A glutamate, carried on a helix between a hydrophobic patch and an acidic loop, is the most distinctive residue of the site examined here. It belongs to a putative XRE family transcriptional regulator from bacteria, and the binder is a nanobody (VHH).

Target sequence: MADKIQQAALISKNIKHMRELLGWTQSRLASEAGITAAALSKIEKDEGRMPTIVVLRKIAAALGVKPYEITGEDAPEDSGDKTTEFYRKWGELDKLPEQDQRILREMMERFTKK

Starting nanobody: QLQLVESGGGLVQPGGSLRLSCAASGFTFSNYPMAWVRQPHGKGLEYIATINSGGTIIWYSDSVKGRFTISRDNAKNTLYLQMNSLKPEDTAMYYCAKTNWWNGKTGDFDYKGQGTQVTVSS

The two are predicted to dock like this:
């Protein structure tokens, strides 16, 4: 599992690259995503700060891509809860209620074992 | 299981056009970025075009920019490459590739097909 700094750097690079391929400034992407230009600038500078899932989804929607295309992870082929799988790898799972955490871990373990 | 089947290659004169297709099966095509890569005889693989899952973000190498167009039809699980103004230097085996990284500088691809040969000769 990559640490949060490495994951933040990867996300930062992908957002910048996708934005540049669209020919967009940071201000334009921030406007389309409904976030501040300062927030986007921090995300793109790779300061070891991961965006929240809400911010990531806003950026992905603005770019016209799926969040996992920004993170570089495989899409979950048979999971109906892509949010939980994404944040399991980022460590955000600990912020969910404990009951939900147990259910999601059990489901993920069953699907990944086949 | 996972299969990528390229077609549409052939022999063409310089300045001609070809349209390559890649039929995908065994994975949810619409979830993944796709790429075209090529391999001239006796040389390494070259990424030439990538397209994100929704078809909205596209990259081309400088060698094909302006001449080739990548597209996808997610309803048909098919990737396309329209190749115009073909040159002898475009002679190569062409592969479509499923990738988790959508550009040719940072992405590895998980799978490629068996390829389709394109030969540009006068």
């Amino acid at each position: 599992m990559a640490d949060k700094i490495q994951q933040a750097a990867l996300i930062s690079k992908n957002i910048k690259h996708m934005r540049e391929l669209l020919g967009w400034t940071q201000s334009r992407l921030a406007s389309e995503a409904g976030i501040t230009a300062a927030a986007l600038s921090k995300i793109e500078k790779d300061e070891g700060r991961m965006p929240t899932i809400v911010v990531l989804r806003k950026i992905a929607a603005a770019l016209g891509v799926k969040p996992y295309e920004i993170t570089g992870e495989d899409a979950p082929e048979d999971s109906g809860d892509k949010t939980t799988e994404f944040y399991r790898k980022w460590g955000e799972l600990d912020k969910l209620p404990e009951q939900d955490q147990r259910i999601l871990r059990e489901m993920m373990e069953r699907f990944t074992k086949k | 299981q996972l299969q990528l089947v390229e077609s549409g290659g052939g022999l063409v004169q310089p300045g001609g056009s070809l349209r390559l297709s890649c039929a995908a099966s065994g994975f949810t095509f619409s979830n993944y970025p796709m790429a075209w890569v090529r391999q001239p005889h006796g040389k390494g693989l070259e990424y030439i075009a990538t397209i994100n899952s929704g078809g909205t973000i596209i990259w081309y190498s400088d060698s094909v920019k302006g001449r080739f167009t990548i597209s996808r039809d997610n309803a048909k699980n098919t990737l396309y490459l329209q190749m115009n103004s073909l040159k002898p230097e475009d002679t190569a085996m062409y592969y479509c590739a499923k990738t988790n990284w959508w550009n040719g500088k940072t992405g590895d691809f998980d799978y490629k097909g068996q390829g389709t040969q394109v030969t540009v000769s006068s």

Residues are numbered sequentially along each chain, not by an antibody scheme. The glutamate is Glu69, the patch comprises Met18, Leu21, Leu22 and Val65, and the loop runs from Gly72 to Glu77. Each design is made from, and compared with, the best one so far, called the parent. All structures, and all verdicts on whether binding rises, falls or holds, are computed rather than measured.

## Design 1: I58F

I58F enlarges binder Ile58, which only grazes target Leu21. The design scores below the parent and cannot be placed confidently on the target. So marginal a contact does not explain the loss.

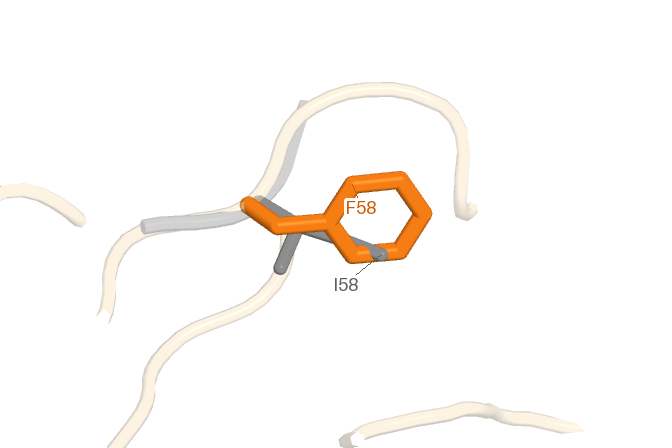
Close-up of I58F, with the old side chain gray and the new one orange; target residues, blue in other close-ups, are too distant to be drawn. Here and below, any dashes link polar atoms that lie close in one sampled model; the text follows the consensus of the predictions, so the two can differ.

## Design 2: S53N

Binder Ser53, the site of S53N, hydrogen-bonds to target Glu69 through both its backbone and its hydroxyl. Predicted affinity decreases, and no reliable pose emerges. The longer amide probably cannot reproduce serine's compact hold on the carboxylate.

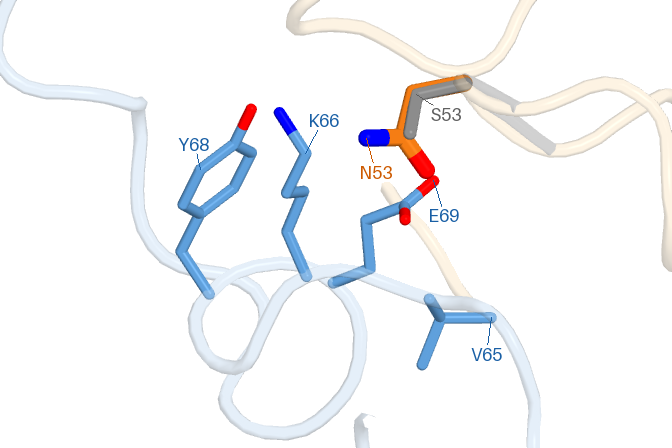
S53N laid onto the parent's pose, with target Val65, Lys66, Tyr68 and Glu69.

## Design 3: N52K

N52K puts a positive charge at binder Asn52, which lightly touches target Gly64, Val65 and Glu69. The edit is expected to reduce affinity, and the binding mode becomes uncertain. Although lysine complements glutamate in charge, it may be too long for this space.

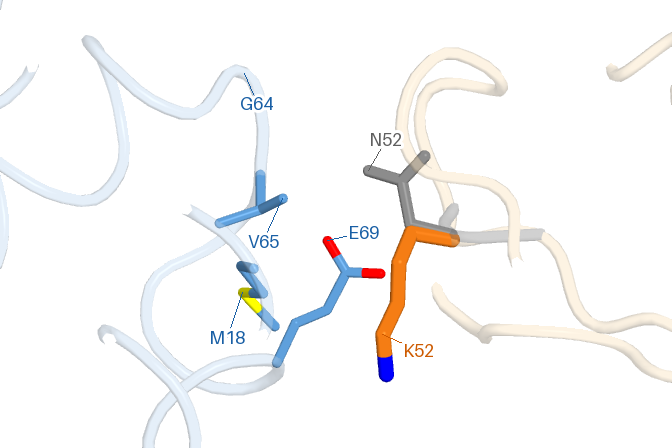
N52K laid onto the parent's pose, with target Met18, Gly64, Val65 and Glu69.

## Design 4: Y32W, P33V, K105N

Y32W, P33V and K105N are made together. Binder Tyr32 rests on target Asp74 and Ala75 and hydrogen-bonds to Glu77 and the Ala75 backbone. Pro33 grazes target Glu69, and Lys105 has no steady contact.

Predicted affinity increases greatly, and this design becomes the parent. Trp32 keeps the packing without the hydrogen bonds, Val33 lies against Glu69, and Asn105 remains free. Binder Asn52 and Asn100 gain hydrogen bonds to Glu69 and the target Gly72 backbone, respectively, while binder Asn31 leaves Ala75. The broader ring and the valine may seat the nanobody better, though this comparison cannot separate the edits.

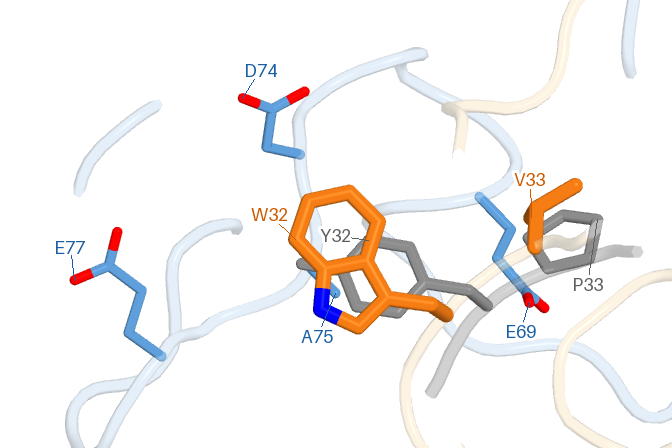
Y32W and P33V beside target Glu69, Asp74, Ala75 and Glu77.

## Design 5: V33A, S53R, W59L

V33A and S53R alter two binder contacts with target Glu69, while W59L replaces a ring lying on target His17 and Leu21. The design scores far below the parent, with no dependable pose. Reduced packing and an oversized arginine could both contribute.

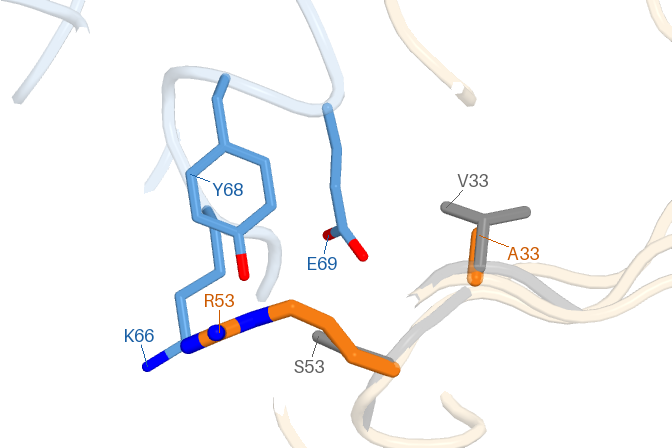
S53R and V33A laid onto the parent's pose, with target Lys66, Tyr68 and Glu69.

## Design 6: I57W, W101F, W102I

I57W, W101F and W102I exchange hydrophobic binder residues. On the target, Ile57 touches Met18, Leu22 and Val65; Trp101 touches Met18 and Leu21; and Trp102 touches Leu10, Lys13 and Asn14. The edits are predicted to destabilize the complex severely, leaving its geometry unresolved. Shape apparently matters here as well as hydrophobicity.

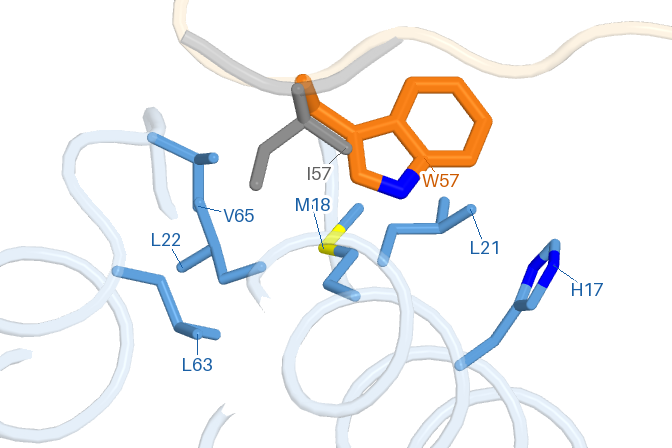
I57W laid onto the parent's pose, among target His17, Met18, Leu21, Leu22, Leu63 and Val65.

## Design 7: W32Y

W32Y restores tyrosine where binder Trp32 covers target Asp74 and Ala75. Predicted affinity decreases sharply. The pose shifts, with Tyr32 keeping Ala75 but leaving Asp74 for a hydrogen bond to target Asp78. Despite some new contacts elsewhere, binder Asn100, Trp101 and Trp102 lose target Asp74, Leu21 and Leu10, respectively. This single edit isolates the value of Trp32, whose larger ring probably keeps the wider interface in register.

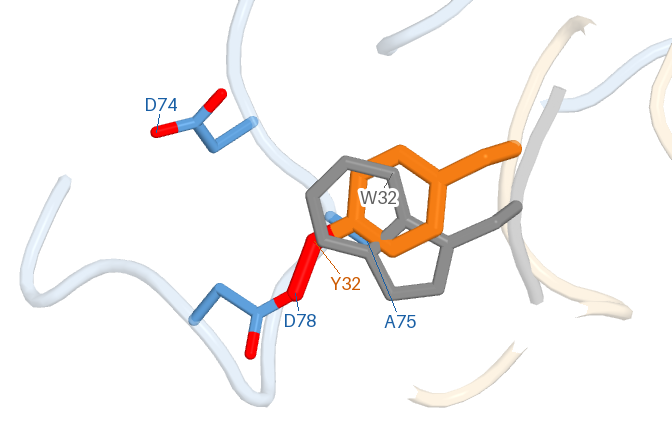
W32Y beside target Asp74, Ala75 and Asp78.

## Design 8: W32Y, W102D

W32Y and W102D replace the binder tryptophans that lie on target Asp74 and Ala75 and on target Leu10, Lys13 and Asn14. The pair is expected to reduce affinity greatly, and no pose is credible. W32Y alone is already costly, so the aspartate's share is unknown.

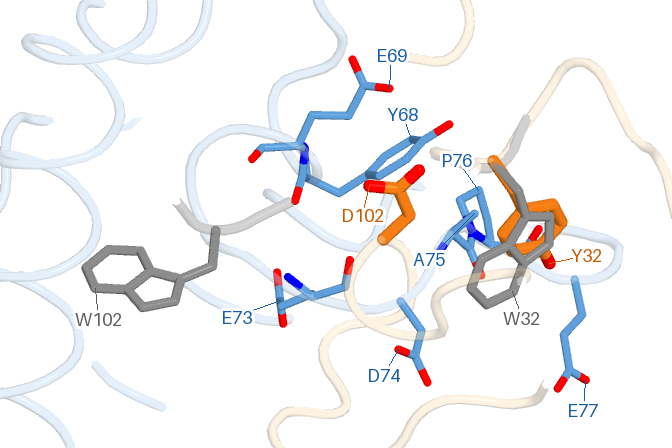
W102D and W32Y laid onto the parent's pose, with target Tyr68, Glu69 and Glu73 through Glu77.

## Design 9: T28E, N31F, I57V

This design combines T28E, N31F and I57V. Binder Thr28 brushes target Glu77, the Asn31 backbone bonds to target Tyr68, and Ile57 sits on the hydrophobic patch. It scores far below the parent, and its placement is uncertain. Charge repulsion near Glu77 and a less well filled patch are plausible causes.

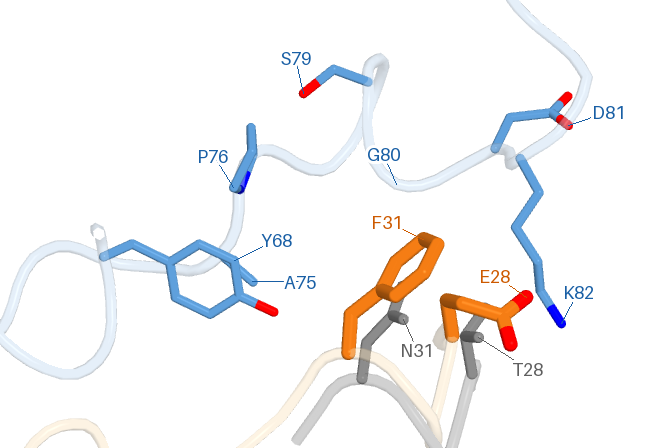
N31F and T28E, with target Tyr68, Ala75, Pro76 and Ser79 through Lys82.

## Design 10: N52L, N103E

N52L changes binder Asn52, now hydrogen-bonded to target Glu69, and N103E changes a residue without a steady partner. A large decrease in predicted affinity follows, with no well-defined pose. Leucine's side chain cannot bond to the carboxylate, and an added negative charge may suit this acidic site poorly.

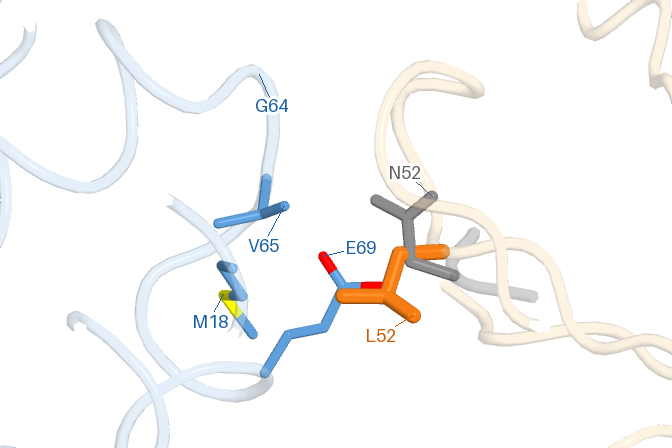
N52L beside target Met18, Gly64, Val65 and Glu69.

## Design 11: W32Y, N100T

W32Y is paired with N100T. Binder Trp32 lies on target Asp74 and Ala75, and Asn100 hydrogen-bonds to Asp74 and the Gly72 backbone. The edits are predicted to destabilize the complex markedly. Tyr32 retains only Asp74, Thr100 touches Gly72 without either bond, and binder Trp101 loses target Leu21. Threonine may be too short, but its effect is confounded with that of W32Y.

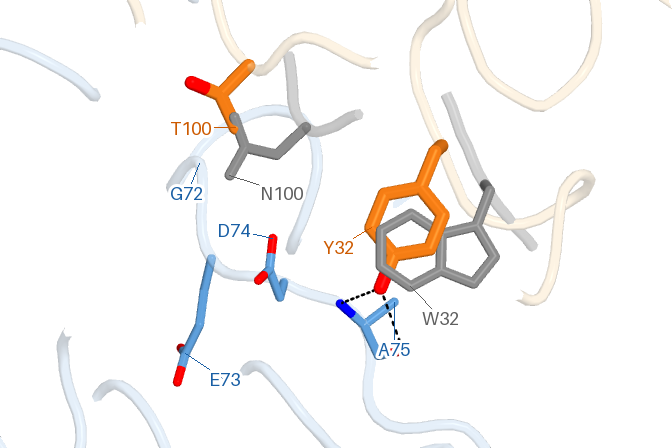
W32Y and N100T beside target Gly72, Glu73, Asp74 and Ala75.

## Design 12: N31F, W32M, I57M

N31F, W32M and I57M alter the binder's contacts with target Tyr68, with Asp74 and Ala75, and with the hydrophobic patch, respectively. The result scores far below the parent. Phe31 keeps its backbone bond to Tyr68 and reaches target Pro76, and Met57 adds target Leu21, but Met32 loses Asp74. The added contacts may fail to compensate for the missing tryptophan ring.

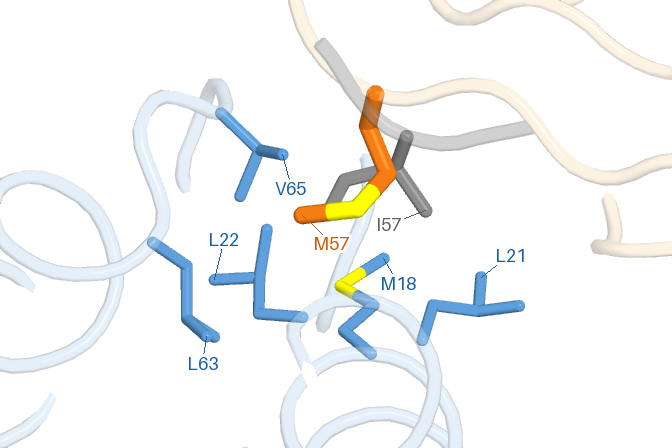
I57M among target Met18, Leu21, Leu22, Leu63 and Val65.

## Design 13: S53Q

S53Q lengthens binder Ser53, which still holds target Glu69 by backbone and side chain. Predicted affinity decreases steeply, and the nanobody finds no convincing position. As with asparagine, and arginine in combination, the likely difficulty is fitting a larger group where a small hydroxyl meets the glutamate.

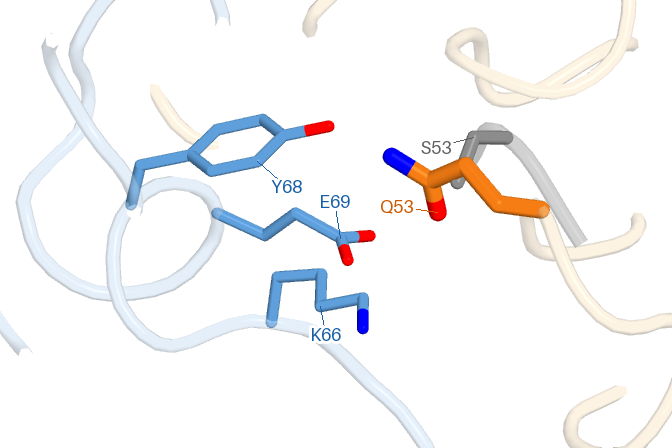
S53Q beside target Lys66, Tyr68 and Glu69.

## Design 14: W32Y, V33M, N103S

W32Y is joined by V33M and N103S. Binder Trp32 contacts target Asp74 and Ala75, Val33 contacts target Glu69, and Asn103 has no lasting contact. The design scores below the parent. Tyr32 keeps only Ala75, Met33 stays on Glu69, Ser103 grazes target His17, and binder Trp102 trades target Leu10 for His17. The loss is smaller than with W32Y alone, suggesting some compensation by the other edits.

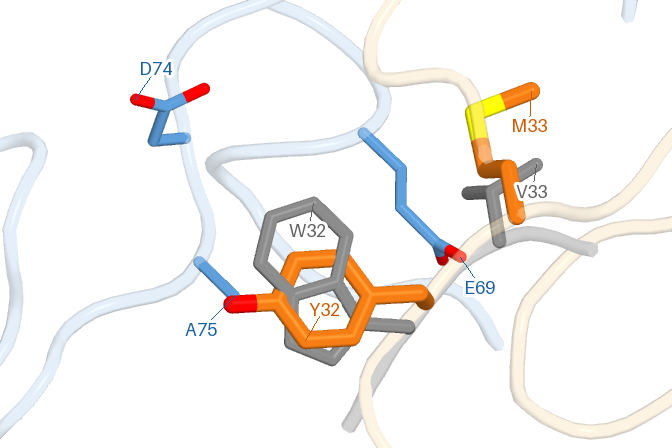
W32Y and V33M beside target Glu69, Asp74 and Ala75.

## Design 15: T28Y, I57V, I58F

T28Y and I58F enlarge binder residues that skim target Glu77 and Leu21, while I57V trims the one on target Met18, Leu22 and Val65. Together they are expected to reduce affinity substantially, and the pose is undetermined. I58F is unfavorable alone in the starting design, and valine may underfill the patch.

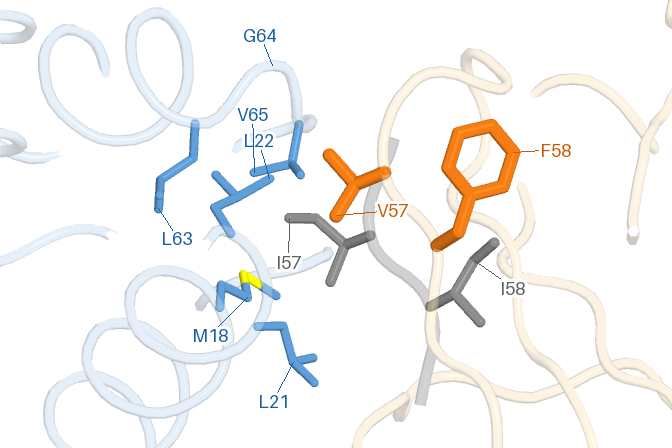
I57V and I58F near target Met18, Leu21, Leu22 and Leu63 through Val65.

## Design 16: N100H

N100H replaces binder Asn100, which hydrogen-bonds to target Asp74 and the Gly72 backbone. The edit is predicted to stabilize the complex and is carried forward. His100 gives up the backbone bond, keeps the bond to Asp74 and packs against both residues. An imidazole probably suits this loop because it offers a flat surface as well as a hydrogen-bond donor.

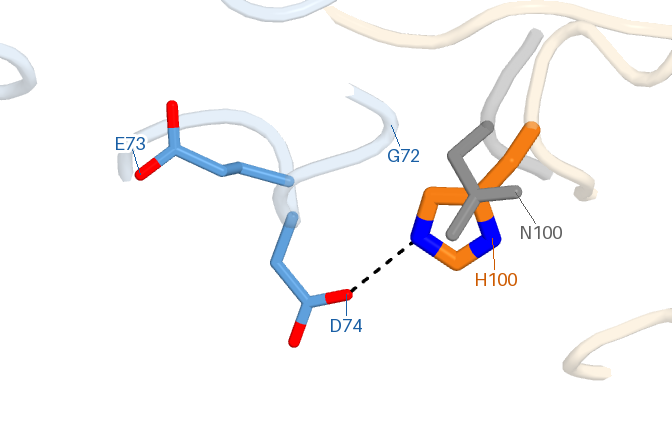
N100H beside target Gly72, Glu73 and Asp74.

## Design 17: W102H, G104Y

W102H and G104Y alter binder Trp102, now resting only on target Leu10, and Gly104, which has no steady contact. The pair is expected to enhance affinity, and both edits enter the parent. His102 preserves the Leu10 contact, while Tyr104 packs against target His17 and hydrogen-bonds to it. That new interaction is a plausible source of the gain, although neither edit is tested alone.

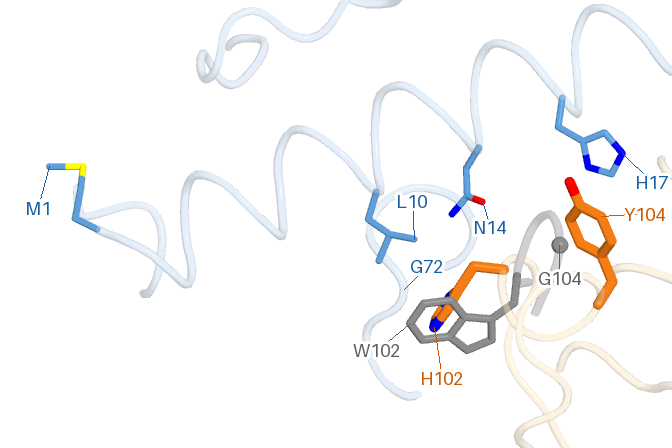
W102H and G104Y, with target Met1, Leu10, Asn14, His17 and Gly72.

## Design 18: T28W, H102N

T28W and H102N change binder Thr28, now joined to target Glu77 by hydrogen bonds involving both backbones, and His102, which touches target Leu10. Predicted affinity decreases greatly. Trp28 lies on Glu77 and still bonds to its backbone, and Asn102 still reaches Leu10, but the pose shifts. Binder Trp59 loses its packing and Trp101 its hydrogen bond at target His17, and His100 lifts off target Gly72. Either edit might cause this displacement.

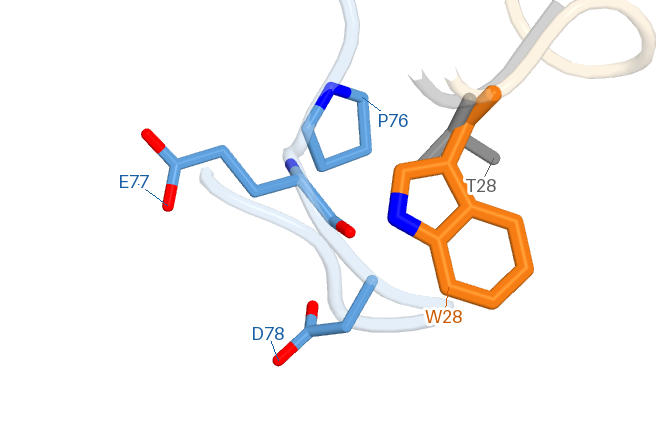
T28W beside target Pro76, Glu77 and Asp78.

## Design 19: N31Q

N31Q extends binder Asn31, whose backbone bonds to target Tyr68 and whose side chain bonds to the target Pro76 backbone. Predicted affinity is essentially unchanged, and the parent is retained. Gln31 keeps the backbone bond and redirects its amide to Tyr68, apparently an even exchange.

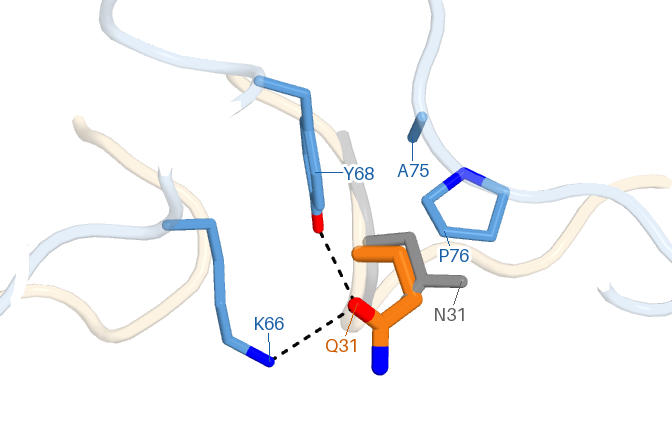
N31Q beside target Lys66, Tyr68, Ala75 and Pro76.

## The resulting interface

The best design overall is design 17, which carries Y32W, P33V, N100H, W102H, G104Y and K105N. It scores far above the starting nanobody, and its interface is predicted with confidence.

Final sequence: QLQLVESGGGLVQPGGSLRLSCAASGFTFSNWVMAWVRQPHGKGLEYIATINSGGTIIWYSDSVKGRFTISRDNAKNTLYLQMNSLKPEDTAMYYCAKTHWHNYNTGDFDYKGQGTQVTVSS

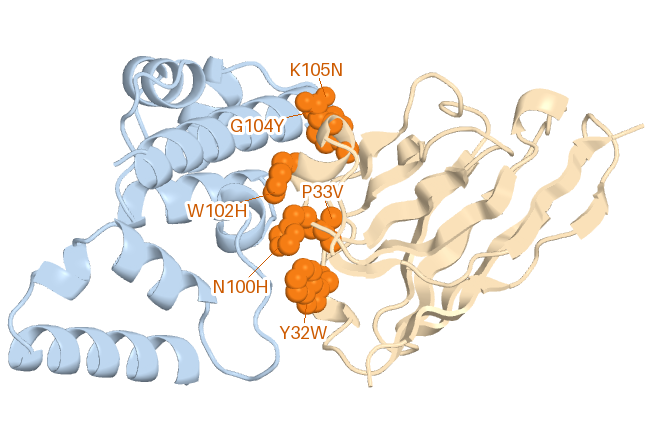
The whole final complex, with the target pale blue, the binder pale orange and side chains that differ from the start as orange spheres.

Around target Glu69, the predictions favor compact binder residues, with Asn52 and Ser53 donating hydrogen bonds and Val33 packing alongside. On the acidic loop they favor rings: tryptophan at position 32, over target Asp74 and Ala75, and histidine at 100, against Gly72 and Asp74, both supported by single edits. Binder Thr28 holds the end of this loop, and position 31 accepts either asparagine or glutamine.

On the helical surface, the favored design covers the hydrophobic patch with binder Ile57, Trp59 and Trp101, meets target Leu10 with His102, and offers target His17 the ring and hydroxyl of Tyr104. The evidence for these positions comes only from combined edits.

The predictions argue against larger side chains at binder position 53, lysine at 52, phenylalanine at 58 and tyrosine in place of Trp32. Less directly, they disfavor leucine at 52, bulky or acidic residues at 28, and reshaping the side chains on the hydrophobic patch. In general, they favor an added contact only when the rest of the interface stays seated.